Interviewer: The target is the molybdopterin synthase sulfur carrier subunit from a Verrucomicrobiales bacterium, with this sequence: MNNIIKQRKRKFPSVNIKIYYRGQLADLINSTTEEITIDSPISLIDLLNNLAKKKDATVNDFIFDENNNLRKSLLIAVDNNQVIDLSAMTIDRDCEITLFPPIAGG
The starting binder is a nanobody, numbered straight along the chain shown: QVQLQESGGGLVQPGGSLRLSCAASGSTFGISVMGWYRQVPGKERELVATIFSDGDTIFADSARGRFTISRGNAKNTVYLQMNNLKPEDTAVYYCWSVTRRRIDPETWGQGTQVTVSS

Predicted starting complex, target first:
Amino acid sequence: MNNIIKQRKRKFPSVNIKIYYRGQLADLINSTTEEITIDSPISLIDLLNNLAKKKDATVNDFIFDENNNLRKSLLIAVDNNQVIDLSAMTIDRDCEITLFPPIAGG
Amino acid sequence: QVQLQESGGGLVQPGGSLRLSCAASGSTFGISVMGWYRQVPGKERELVATIFSDGDTIFADSARGRFTISRGNAKNTVYLQMNNLKPEDTAVYYCWSVTRRRIDPETWGQGTQVTVSS
């Protein structure tokens, strides 16, 4: 009994994530940063899904296409390194995430 | 409006270094992002490095630790220092910039060839 409770409490400390919004995202959100705390490991794509659910449709459209796939034009970085395969990236420690939708053709 | 002029490409041996330069001219007020992409024939352009007006940077994993990027804000010039070059770095390198204004499109340079060959 006590061993099970002890292991669950040691399994994952709270993790602080700072989101940087660049380009048009900063303007649409009217903020350059957001801070998030998670209590369990989460894939980067699940994190972005949760983030987008709390935003209006215009912001969501910069992150996901009409089929709910991530836009290939969205630049996503963790600790200043670009991430391409978001489902393979797990967030389990403090980090900074940058979201930048490059403006293509006016 | 904005024109980008690249320089510094060329042929180098593996392990060598090159420094690419990109100078922005024309209506350069409001340039908020400058950077470099590269393209291998038959593949999509991929990020190399980006620098924001506040000095923050983003690197592709393949460039991390070997390349540095810097920006002379007064001149609207960006530099890409490439060290320990490898044959897989062979590509056409494009300078790229974006302004914060909604009606201004992103701007690309004409590209400069970097060839790393023994």
Every structure and outcome discussed here is a computational prediction; none comes from a laboratory assay. Is the double substitution of isoleucine in place of Thr99 and serine in place of Glu106, both in CDR3, deleterious to predicted binding of the target?

Designer: Yes, strongly deleterious by prediction, so the baseline stays as it is. In the baseline, Glu106 packs on target Ile103 and Ala104 and its side chain hydrogen-bonds to the backbone of Ala104, while Thr99 has no steady contact. The mutant gives no binding pose reliable enough to read. Losing the larger, charged Glu106 side chain may contribute, but the two substitutions arrive together and can't be separated.

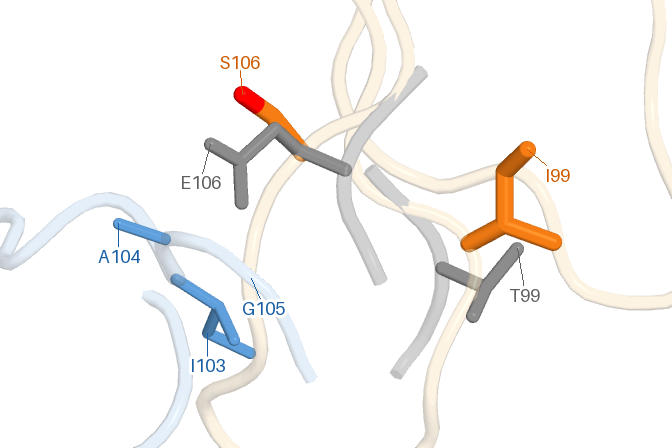
Isoleucine in place of Thr99 and serine in place of Glu106, laid onto the earlier design's pose near target Ile103, Ala104 and Gly105, with old side chains gray, new ones orange and target residues blue. These views use one predicted model apiece and draw its polar contacts as dashes; a bond that most other predictions lack is treated as absent in the text.

Interviewer: Might the mutant with glutamate in place of Asp56, in CDR2, be expected to bind the target more poorly?

Designer: Yes, much poorer binding is predicted, and the baseline is kept. Asp56 forms a salt bridge with target Arg22 and a hydrogen bond to target Asn80. Glutamate keeps the negative charge and is only slightly longer, yet the model can't place the mutant with confidence. The contacts don't explain so large a drop.

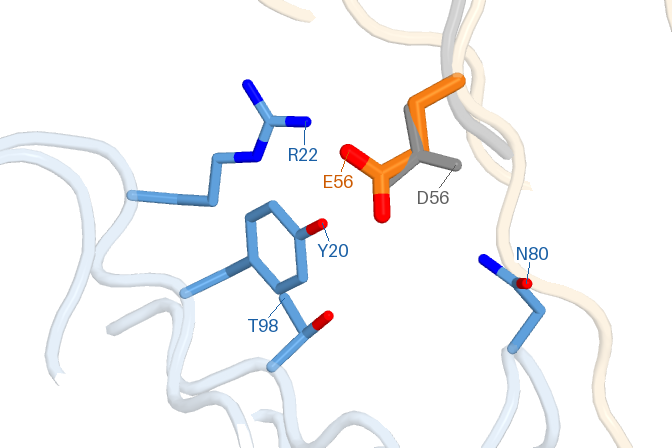
Glutamate in place of Asp56, laid onto the earlier design's pose beside target Tyr20, Arg22, Asn80 and Thr98.

Interviewer: Explain how lysine in place of Arg100, in CDR3, changes predicted binding.

Designer: It improves it, and the mutant becomes the new baseline. The contacts alone wouldn't suggest that. Arg100 has a salt bridge with target Asp27, whereas Lys100 shows no steady contact, and Glu106 stops packing on target Ala104. The positive charge is retained, but the reason for the gain remains open.

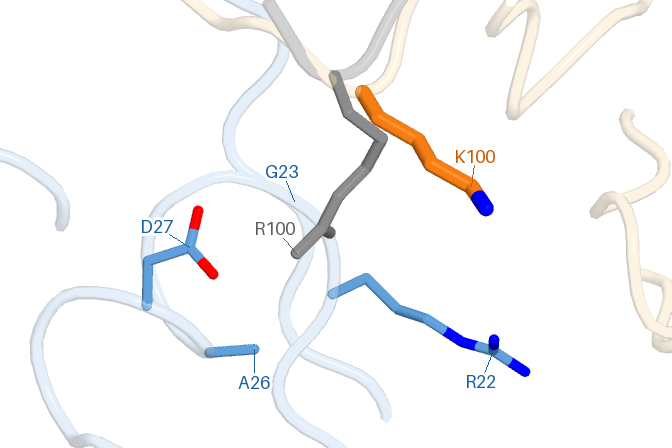
Lysine in place of Arg100, with target Arg22, Gly23, Ala26 and Asp27.

Interviewer: How does serine in place of Thr57 together with leucine in place of Phe59, both in CDR2, look for binding?

Designer: Poor: predicted binding deteriorates sharply, and neither substitution is carried forward. Thr57 hydrogen-bonds to target Asn80 through its backbone, and Phe59 makes backbone-to-backbone hydrogen bonds with target Asn80 and Gln82. The mutant's pose is too uncertain to show what becomes of them. As these are backbone contacts, they don't reveal why the side chains matter, or which change does the harm.

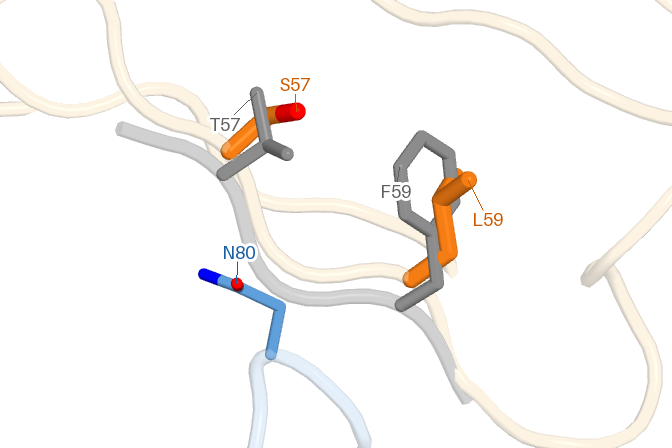
Serine in place of Thr57 and leucine in place of Phe59, laid onto the earlier design's pose near target Asn80.

Interviewer: I'd be much obliged if you could tell me whether tryptophan in place of Phe52, in CDR2, improves the predicted affinity.

Designer: No, predicted affinity drops a long way, and the baseline is unchanged. Phe52 packs against target Arg22 and Phe100. Tryptophan is also aromatic but bulkier, so it may be too large for this spot. That is an inference, since the mutant yields no dependable pose.

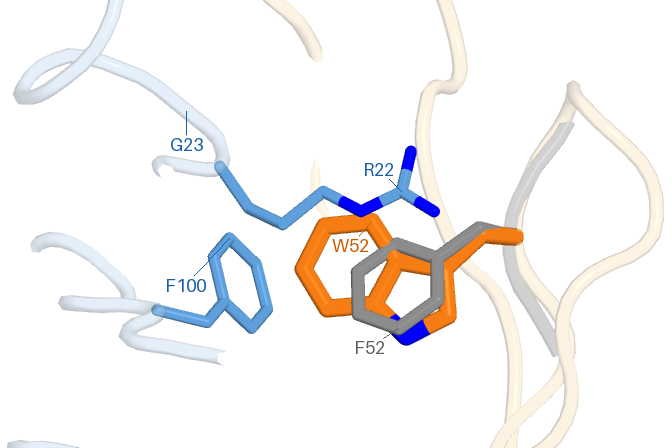
Tryptophan in place of Phe52, laid onto the earlier design's pose by target Arg22, Gly23 and Phe100.

Interviewer: Is the pair of alanine in place of Val33, in CDR1, and leucine in place of Arg102, in CDR3, deleterious?

Designer: Yes, markedly so in the predictions, and both are dropped. Val33 packs on target Phe100, and Arg102 lies against target Gln24. Alanine offers less nonpolar surface and leucine has no charge, so either could plausibly hurt. The model finds no trustworthy arrangement for the mutant, and the pair leaves the blame unassigned.

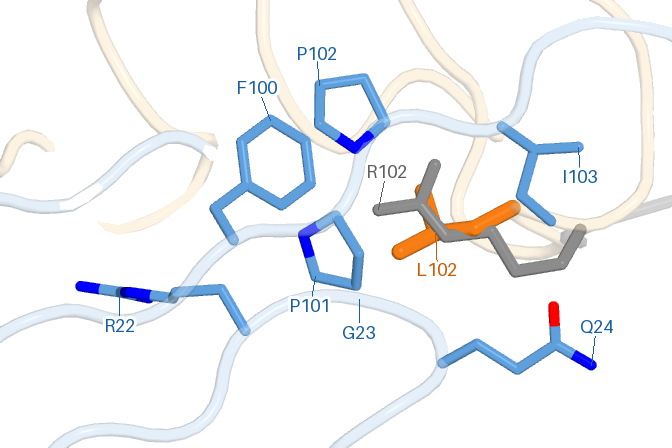
Leucine in place of Arg102, laid onto the earlier design's pose near target Arg22, Gly23, Gln24, Phe100, Pro101, Pro102 and Ile103.

Interviewer: Might leucine in place of Phe52 with tyrosine in place of Phe59, both in CDR2, be expected to bind more poorly?

Designer: Yes, far poorer binding is predicted, so the baseline holds. Phe52 again starts out against target Arg22 and Phe100, and Phe59 has its backbone hydrogen bonds with target Asn80 and Gln82. Leucine is nonpolar but not aromatic, which may suit target Phe100 less well. With two substitutions and an unreliable pose, that stays tentative.

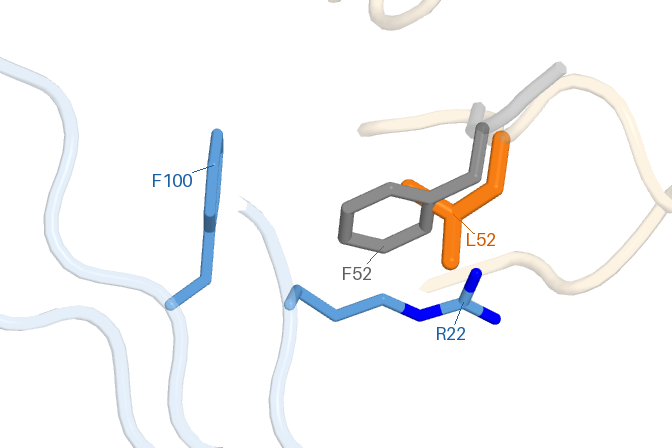
Leucine in place of Phe52, laid onto the earlier design's pose with target Arg22 and Phe100.

Interviewer: Explain how glutamine in place of Phe52 changes predicted binding.

Designer: It erodes it severely, and Phe52 remains in the baseline. Here the substitution stands alone. It swaps a nonpolar ring that packs on target Arg22 and Phe100 for a polar, non-aromatic chain, probably a poor match for Phe100. No confident set of new contacts emerges.

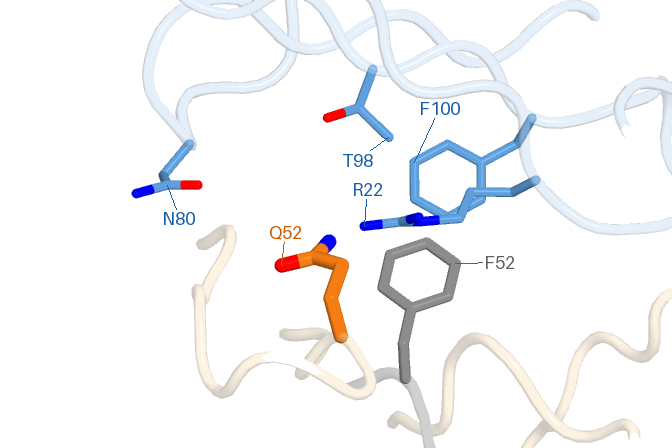
Glutamine in place of Phe52, with target Arg22, Asn80, Thr98 and Phe100.

Interviewer: How does tyrosine in place of Val98, in CDR3, look for binding?

Designer: Promising: predicted binding improves, and this mutant is the new baseline. Val98 packs only on target Phe100. Tyr98 packs on target Gly23, Phe100 and Pro102, and its side chain hydrogen-bonds to the backbone of target Gln24. Lys100 now also packs on target Gly23, Gln24 and Asp27, though Arg102 gives up its contact with Gln24. A larger aromatic side chain with a polar group likely accounts for the wider contact.

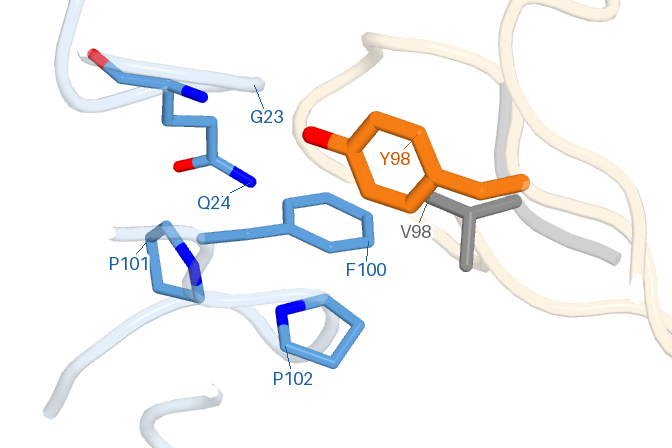
Tyrosine in place of Val98, with target Gly23, Gln24, Phe100, Pro101 and Pro102.

Interviewer: I'd be much obliged if you could tell me whether proline in place of Thr57 improves the predicted affinity.

Designer: No, predicted affinity falls heavily, and Thr57 is retained. Its backbone hydrogen bond to target Asn80 is the contact at stake, but the mutant has no pose firm enough to show whether it survives. Proline's rigid ring may disturb this stretch of CDR2.

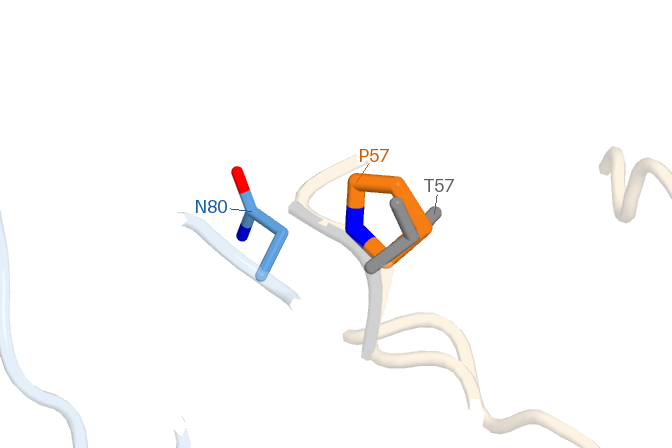
Proline in place of Thr57, near target Asn80.

Interviewer: Is proline in place of Glu106 deleterious to predicted binding?

Designer: Yes, strongly, and the baseline keeps Glu106. In this baseline Glu106 only grazes target Pro102 and Ile103, and Pro106 actually packs on Ile103. Arg102 also regains target Gln24. Against that, Tyr98 loses target Gly23, and Lys100 loses both Gly23 and Gln24. The removal of a charged side chain may play a part, but the damage shows up mainly at its neighbours.

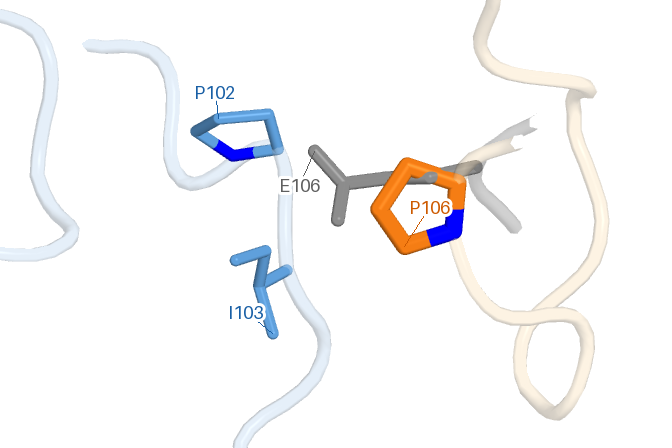
Proline in place of Glu106, with target Pro102 and Ile103.

Interviewer: Might the mutant with tyrosine in place of Arg102 be expected to bind more poorly?

Designer: Yes, much more poorly by prediction, so it isn't adopted. Arg102 has just a faint contact with target Ala104, and Tyr102 has no steady one. Lys100 also stops packing on target Gln24. Loss of the positive charge is a possible reason, though such slight contacts hardly account for the size of the drop.

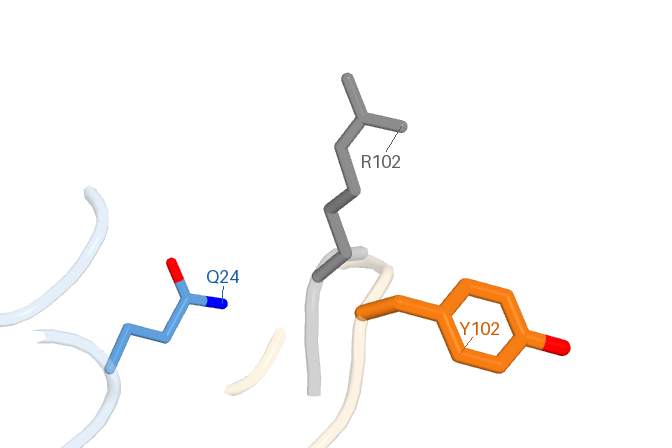
Tyrosine in place of Arg102, with target Gln24.

Interviewer: Explain how glycine in place of the binder's own Ile103, in CDR3, changes predicted binding.

Designer: It weakens it, plainly though less drastically than many of the others, and the baseline stands. The binder's Ile103 has no steady contact with the target, and neither does Gly103. Contacts therefore don't explain the loss; an indirect effect of removing a bulky side chain from the loop is only a guess.

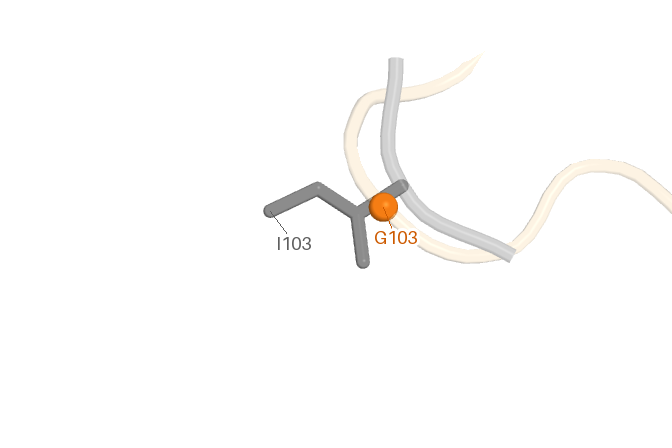
Glycine in place of the binder's Ile103, with no target residue close enough to be drawn.

Interviewer: How does leucine in place of Ile58, in CDR2, look for binding?

Designer: Poor, with a large predicted decline, and Ile58 stays. It packs on target Leu75, Ala77, Gln82 and Thr98. Leucine is just as nonpolar and about the same size, but branches differently, so shape may matter here. The mutant's pose is too unsure to confirm it.

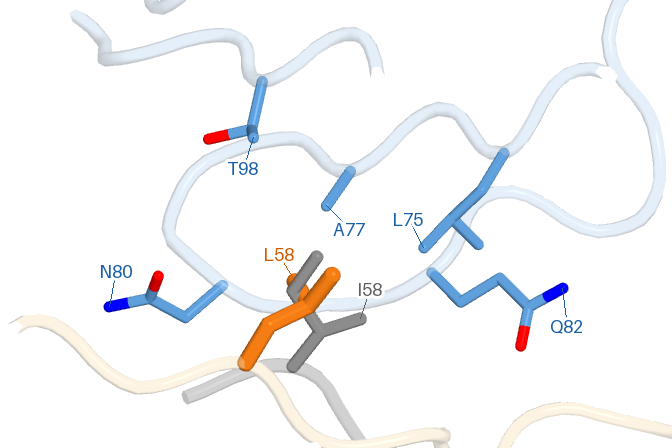
Leucine in place of Ile58, with target Leu75, Ala77, Asn80, Gln82 and Thr98.

Interviewer: I'd be much obliged if you could tell me whether proline in place of Val33 improves the predicted affinity.

Designer: No, it drops substantially in the predictions, and Val33 is kept. Pro33 still packs on target Phe100, just as Val33 does. The visible loss is next door, where framework Leu47 no longer packs on target Leu75. That may be part of the reason, but it seems small beside the outcome.

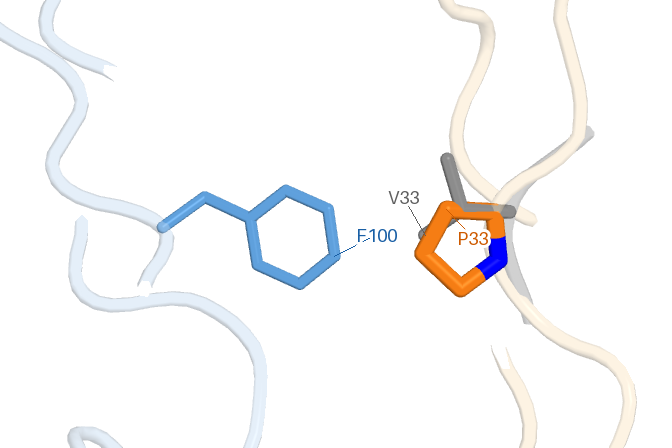
Proline in place of Val33, with target Phe100.

Interviewer: Is asparagine in place of Asp56 together with isoleucine in place of Phe59 deleterious?

Designer: Yes, severely, according to the predictions, and neither is carried forward. Asp56 starts with its salt bridge to target Arg22 and hydrogen bond to target Asn80; Phe59 has its backbone hydrogen bonds to Asn80 and Gln82. Asparagine removes the charge and isoleucine the aromatic ring. Without a dependable pose, or either substitution alone, the culprit is unknown.

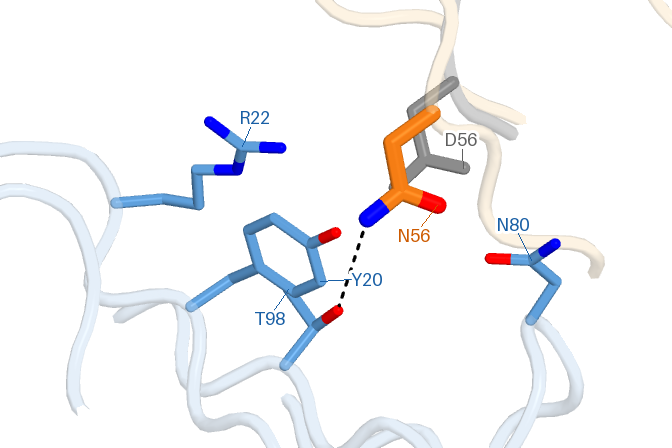
Asparagine in place of Asp56, laid onto the earlier design's pose near target Tyr20, Arg22, Asn80 and Thr98.

Interviewer: Might serine in place of Phe29, in CDR1, with glutamine in place of Asp56 be expected to bind more poorly?

Designer: No; better binding is predicted, and the mutant becomes the baseline. Gln56 gives up the salt bridge but hydrogen-bonds to target Arg22, Asn80 and Thr98. Ile58 gains packing on Asn80 and loses Gln82, while Thr57 loses its backbone hydrogen bond to Asn80. An uncharged amide able to bond with several polar neighbours is a likely reason. Residue 29 touches nothing on the target before or after, yet its share can't be ruled out.

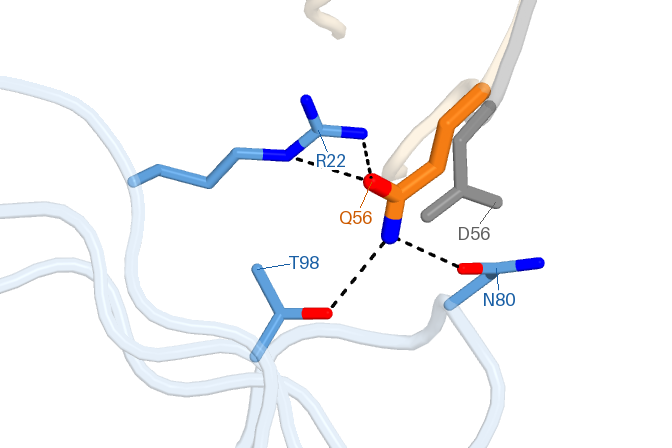
Glutamine in place of Asp56, with target Arg22, Asn80 and Thr98.

Interviewer: Which design is the overall best, and how does it compare with the start?

Designer: It is this latest baseline, predicted to bind far better than the starting nanobody. It carries Ser29, Gln56, Tyr98 and Lys100, and its modelled interface is confident.
Final sequence: QVQLQESGGGLVQPGGSLRLSCAASGSTSGISVMGWYRQVPGKERELVATIFSDGQTIFADSARGRFTISRGNAKNTVYLQMNNLKPEDTAVYYCWSYTKRRIDPETWGQGTQVTVSS

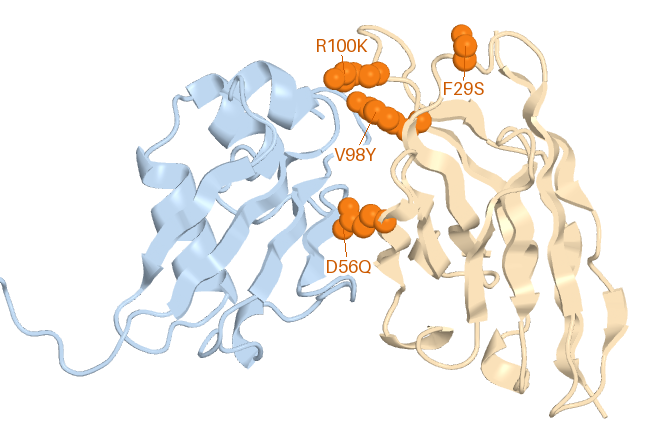
The whole final complex, with the target pale blue, the binder pale orange and the side chains that differ from the start as orange spheres.

Interviewer: So what does this target want from a binder?

Designer: The predictions favor a nonpolar core around target Phe100. Phe52 belongs there: tryptophan and glutamine each fail alone, and leucine fails in company. Val33 also fits, with proline failing alone and alanine only in a pair. Position 98 favors a large aromatic, and tyrosine reaches Gly23, Phe100 and Pro102. Ile58 covers Leu75, Ala77 and Thr98, and even leucine is a poor substitute.

Around target Arg22 and Asn80, position 56 favors glutamine, though that comes with Ser29. Glutamate fails there, so neither length nor charge alone is a safe guide. Asp54 keeps a salt bridge with Arg22 throughout the confident models, but is never varied.

Near target Asp27, a positive charge at position 100 makes sense, and lysine is preferred to arginine; in the final model it forms the salt bridge. Keep Glu106 and Arg102 too, although their contacts are modest and don't fully explain their importance.

Avoid proline at positions 33, 57 and 106. Be wary of altering Phe59, since every attempt fails, but always alongside another substitution. And don't treat a residue without contacts as free to change: glycine in place of the binder's Ile103 is predicted to cost affinity as well.